A tyrosine in a loop, just ahead of a β-strand, is the landmark of this site on the Asp23/Gls24 family envelope stress response protein from Candidatus Hakubella thermalkaliphila. Our binder is a 65-residue miniprotein. All structures and binding effects here are computed, not measured.

Target sequence: MISIKNEYGEIRISEEAIADIASCTAMQCYGVVGLAGRTFPKGIPDFLKKSLKKGVLVSQREDDSYDLDLYVVIEYGTRLAEVARNLCEQVRYQVESMTGARVGHVEVHVQRLKMDK

Starting binder: SILLMERFYEINGMPKKIEVEKKDGKKYVKVFINESDDYIELIAPEKIPSETLIEFMKNFLENNQ

The binder surrounds that tyrosine, Y8, with A44, I48, T52, L53 and F56, and pairs its fourth strand with the target's E10 and R12. Each step mutates the baseline, the best binder so far.

## Step 1: L42, I43 and Q65

Applied to the baseline, L42→Y, I43→V and Q65→I are predicted to disfavor binding strongly. Originally, the binder's L42 packs on target I11, I43 lies against target R12, and Q65 hydrogen-bonds to target Y93 through backbone. The variant has no reliable pose, and no mutation can be singled out.

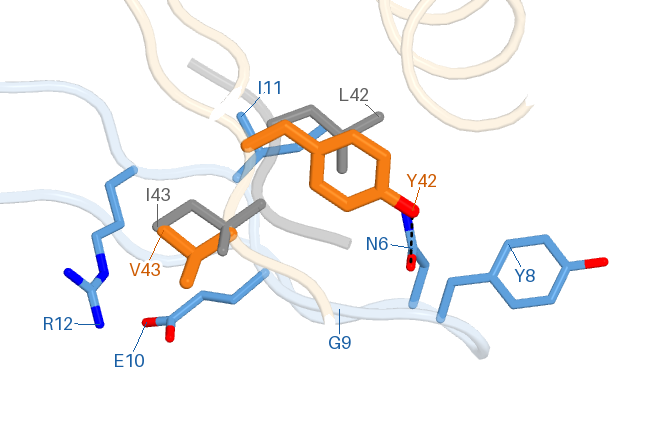
L42→Y and I43→V near target Y8, E10, I11 and R12, with old side chains gray, new ones orange and target residues blue. Throughout, dashed lines are the polar contacts of just the one model drawn; the text goes by what most predictions agree on, which may be fewer bonds.

## Step 2: D38, L53 and N64

Should D38→S, L53→F and N64→Q be adopted, the target is expected to be held far more weakly. Serine cannot replace D38's salt bridges to target K50 and K54, while the other mutations enlarge residues touching target Y8 and S97. Without a dependable pose, the cause stays open.

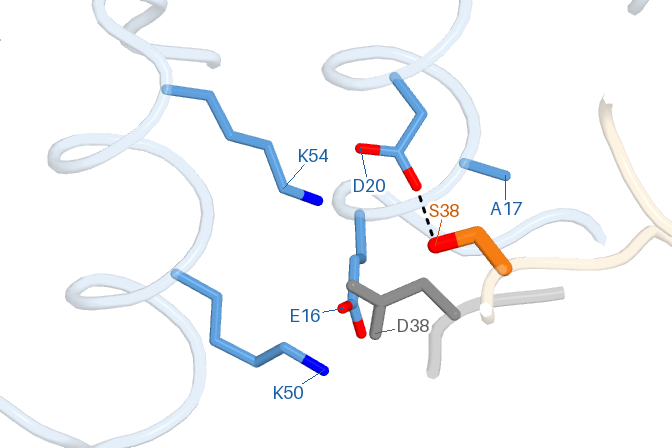
D38→S near target E16, D20, K50 and K54.

## Step 3: Q65

For the Q65→M variant, predicted affinity falls sharply. The binder's last residue trades its backbone hydrogen bond to target Y93 for contact with target M98. A polar terminus may suit this spot, though the contacts hardly explain so large a loss.

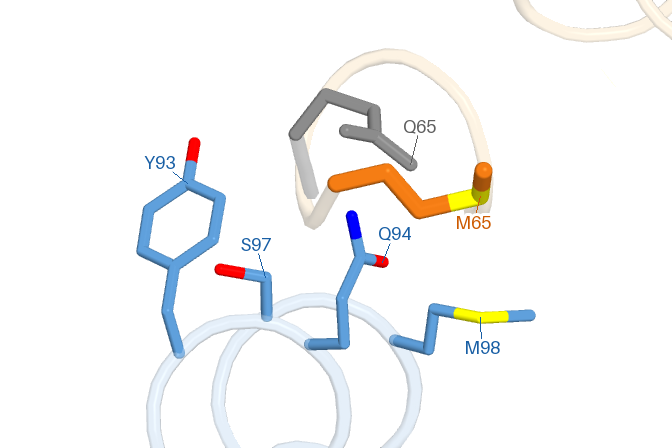
Q65→M near target Y93, S97 and M98.

## Step 4: F60

The F60→V variant probably binds much less strongly, by prediction. From the binder's helix, F60 reaches target I4 and I11. No convincing complex emerges, perhaps because valine is too short to cover this hydrophobic patch.

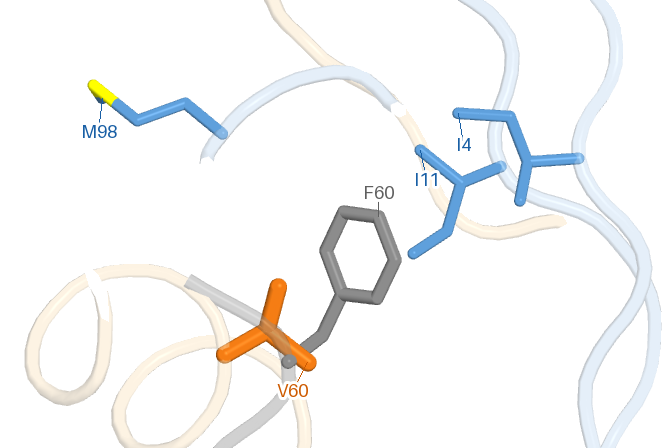
F60→V near target I4, I11 and M98.

## Step 5: A44

Applied to the baseline, A44→E heavily disfavors modelled binding. The alanine, on the fourth strand, sits against target Y8. The new pose is uncertain, but a longer, charged side chain plausibly fits poorly beside that ring.

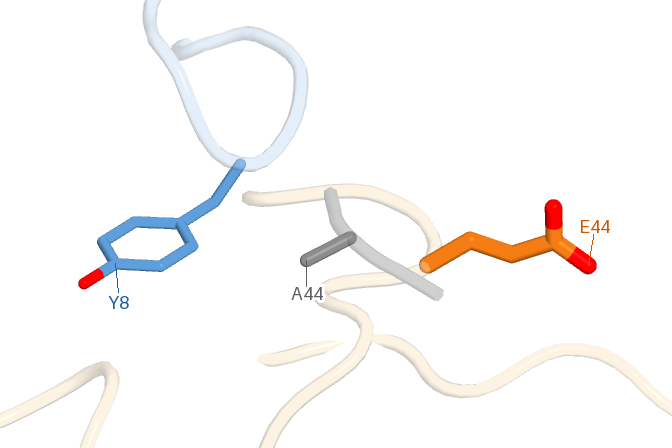
A44→E beside target Y8, with the variant laid onto the earlier design's pose.

## Step 6: D38

Should D38→E be adopted, the predicted hold stays about as tight, and the baseline stands. This loop residue keeps its salt bridge to target K54 and loses the one to K50. It also escapes a close like-charge approach to target D20, which may compensate.

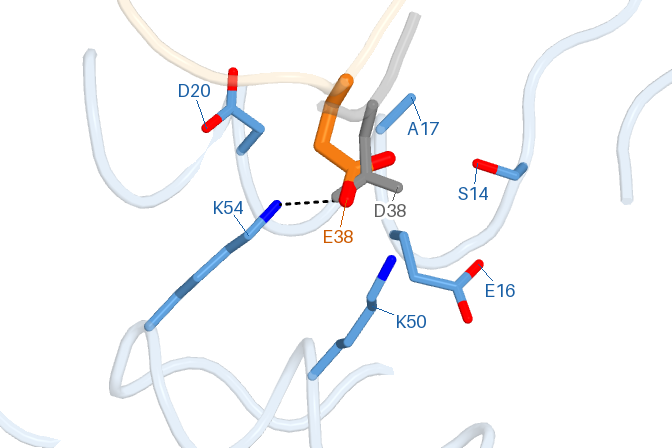
D38→E among target E16, D20, K50 and K54.

## Step 7: F56

For the F56→W variant, computed affinity drops steeply. The helical phenylalanine rests on target N6 and Y8. Tryptophan yields no trustworthy pose, suggesting there is little room for a larger ring.

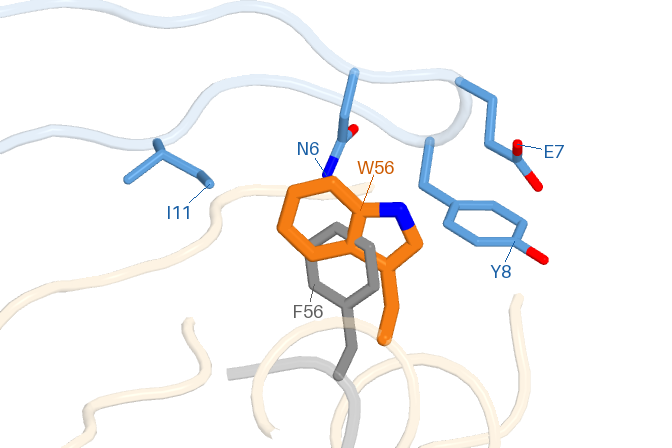
F56→W near target N6, Y8 and I11.

## Step 8: S36, Y39 and F60

The variant with S36→A, Y39→Q and F60→Y is predicted to bind much less strongly. Alanine removes S36's hydrogen bond to target D20, position 39 remains peripheral, and Y60 keeps target I11 but loses I4. The binder's D38 also loses its salt bridges. Any of these changes could contribute.

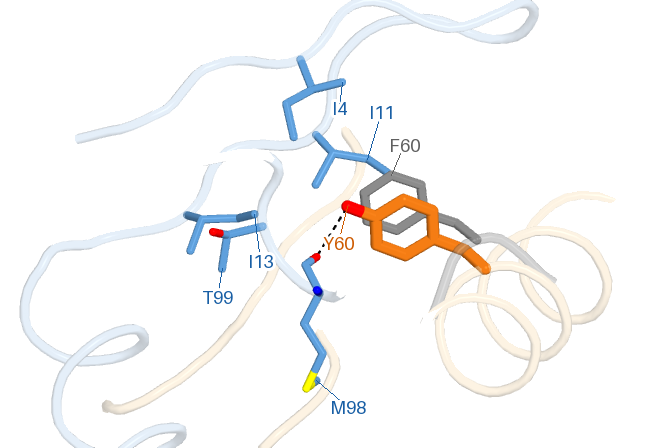
F60→Y near target I4, I11 and I13.

## Step 9: Y39

Applied to the baseline, Y39→K is predicted to disfavor binding. The loop tyrosine only grazes target S14 and A17, whereas lysine gains a backbone hydrogen bond to S14. However, the binder's N34 leaves target D20 and its D38 releases target K50, so a disturbed loop may outweigh the gain.

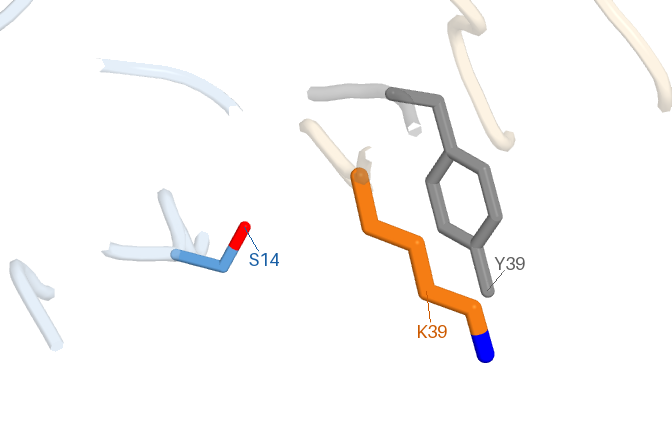
Y39→K beside target S14.

## Step 10: I43, A44 and F60

Should I43→N, A44→V and F60→Y be adopted, a far weaker hold is expected. The original residues contact target R12, Y8 and the I4/I11 patch, respectively. Asparagine favors strands less, valine adds bulk and tyrosine adds a hydroxyl, but with no reliable pose these remain only possible causes.

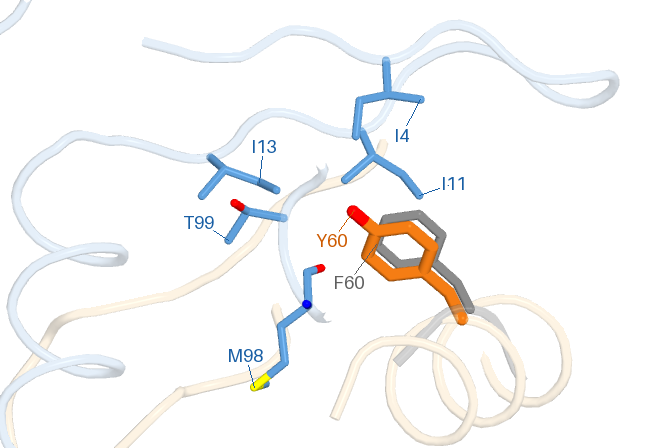
F60→Y near target I4 and I11, with the variant laid onto the earlier design's pose.

## Step 11: I33

For the I33→V variant, predicted affinity falls. Shortened by one carbon, this third-strand residue keeps target I21 but loses D20. The binder's S36 also loses its hydrogen bond to target D20, so isoleucine may help seat the adjoining loop.

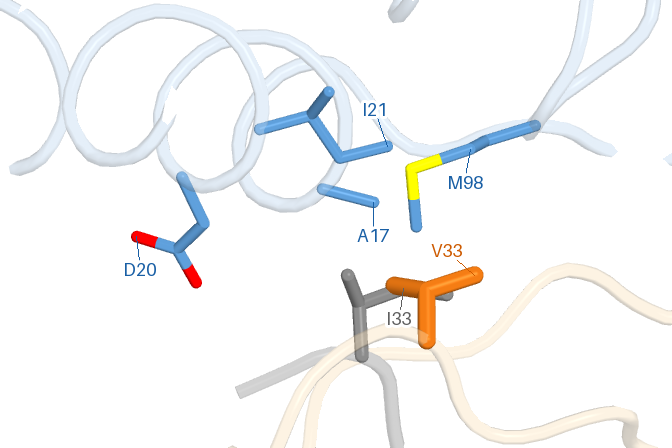
I33→V near target A17, D20 and I21.

## Step 12: L61

The L61→M variant probably binds more strongly in the model, and becomes the baseline. Leucine, in the binder's helix, scarcely reaches target M98; the longer, flexible methionine settles against it. The binder's F60 also gains target I13. Better hydrophobic packing apparently outweighs a lost salt bridge to target K50.

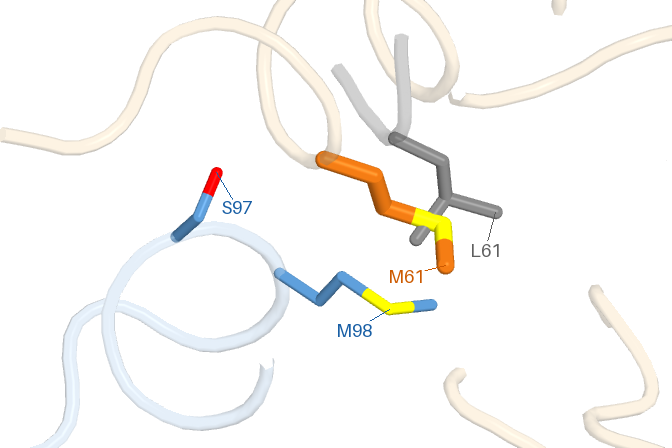
L61→M near target S97 and M98.

## Step 13: L42

Applied to the new baseline, L42→T strongly disfavors predicted binding. Leucine covers target I11 beside the paired strands. Threonine gives no credible pose, perhaps because it is too short and polar to do the same.

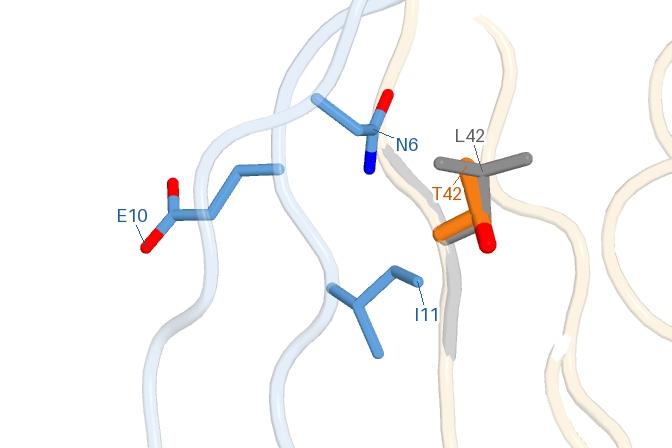
L42→T near target N6, E10 and I11.

## Step 14: Y39

Should Y39→F be adopted, the target is expected to be held about equally tightly, so tyrosine stays. Either ring merely brushes target A17, and the hydroxyl seems dispensable.

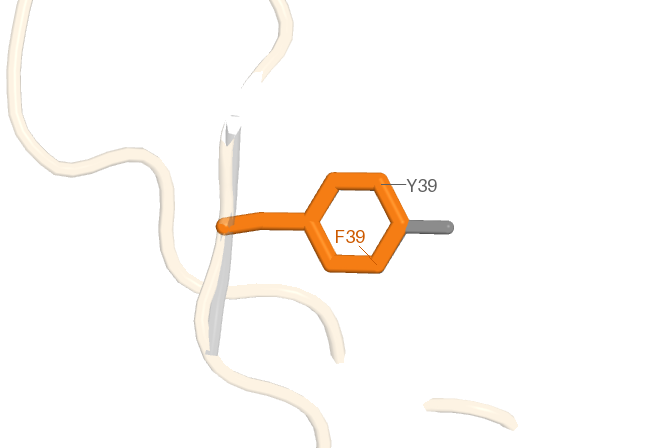
Y39→F, with no target residue close enough to be drawn.

## Step 15: D38, P49 and M61

For the variant with D38→N, P49→S and M61→L, modelled affinity falls greatly. Neutral N38 loses the salt bridge to target K54, and L61 withdraws from target M98. Position 49 makes no steady contact either way. Undoing step 12 probably costs something, but the shares cannot be separated.

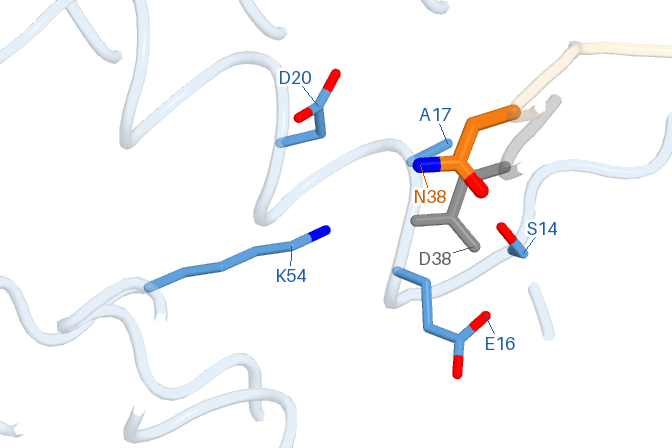
D38→N near target E16, D20 and K54.

## Step 16: K16, D37 and E41

The variant with K16→L, D37→E and E41→A is predicted to bind more strongly, and all three are carried forward. Binder positions 16 and 37 make no steady contact here, while A41 preserves the backbone pairing with target R12. The gains appear elsewhere: the binder's M14 meets target C24 and M98, and its D38 regains target K50. The benefit may be indirect, and belongs to the set.

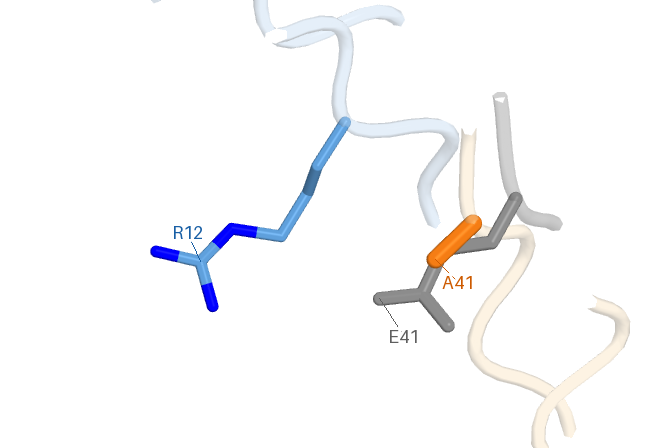
E41→A beside target R12.

## Step 17: N12

Applied to the baseline, N12→R favors computed binding and is kept. The loop asparagine hardly reaches target Q28 and Q94. Arginine hydrogen-bonds to target Q94 and S97, makes a backbone hydrogen bond with Q28, and lies against M98. Its length and hydrogen-bond donors seem to suit this polar helical surface. The binder's Q65 also gains backbone pairing with target S97.

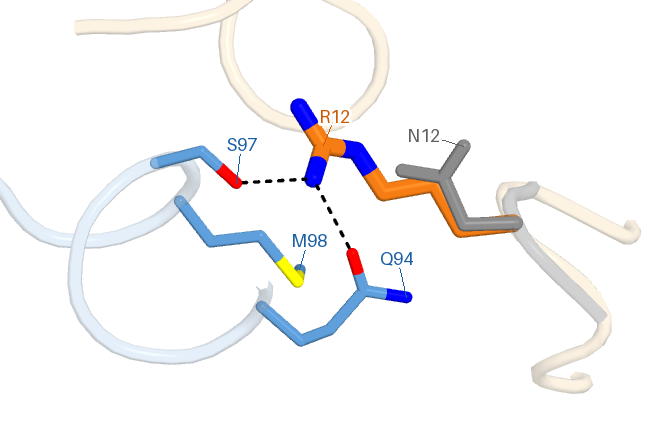
N12→R near target Q94, S97 and M98.

## Step 18: I43

Should I43→V be adopted, the predicted hold is essentially unchanged, and the baseline stays. Valine, also β-branched, keeps the backbone pairing with target E10 and the contact with target R12. This hints that the other mutations drove step 1's loss, although the baseline has since changed.

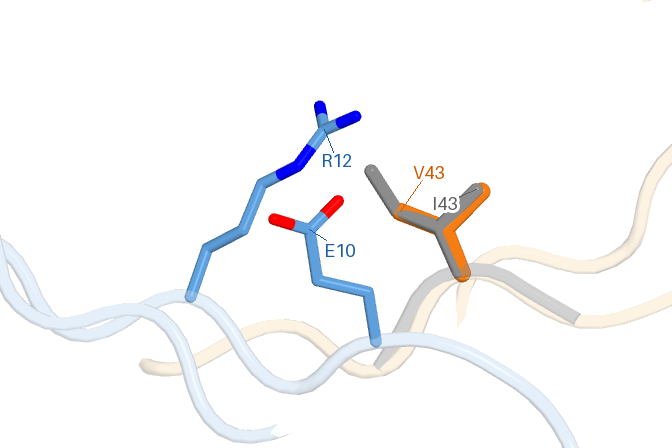
I43→V near target E10 and R12.

## What the target wants

The best design comes from step 17. It carries N12→R, K16→L, D37→E, E41→A and L61→M, and is predicted to bind far better than the start.

Final binder: SILLMERFYEIRGMPLKIEVEKKDGKKYVKVFINESEDYIALIAPEKIPSETLIEFMKNFMENNQ

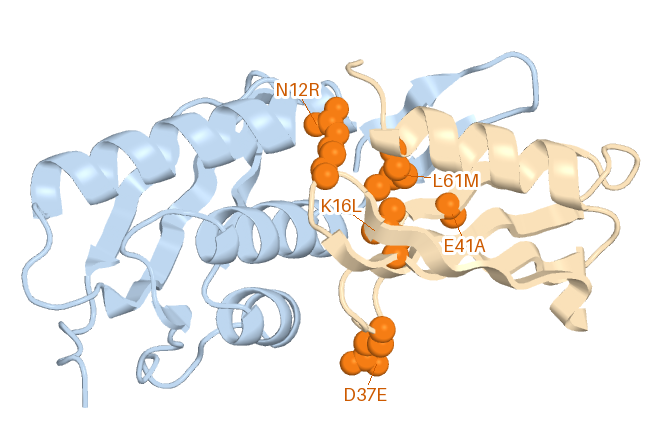
The whole final complex, with the target pale blue, the binder pale orange and side chains that differ from the start as orange spheres.

The predictions favor a binder strand paired with target E10 and R12, flanked by closely fitted hydrophobic residues: L42 and F60 over target I11, and a small A44 with F56 against target Y8. Positions 41 and 43 pair through backbone and allow some substitution.

Along the target's helices, they favor isoleucine at binder position 33, methionine at 61 and a long hydrogen-bond donor at 12. An acid at 38 suits the target's lysines, and either aromatic residue tested serves at 39.

The changes to avoid, by these predictions, are shrinking the binder's I33, L42 or F60, enlarging F56, placing glutamate at 44 or lysine at 39, and replacing the terminal glutamine with methionine.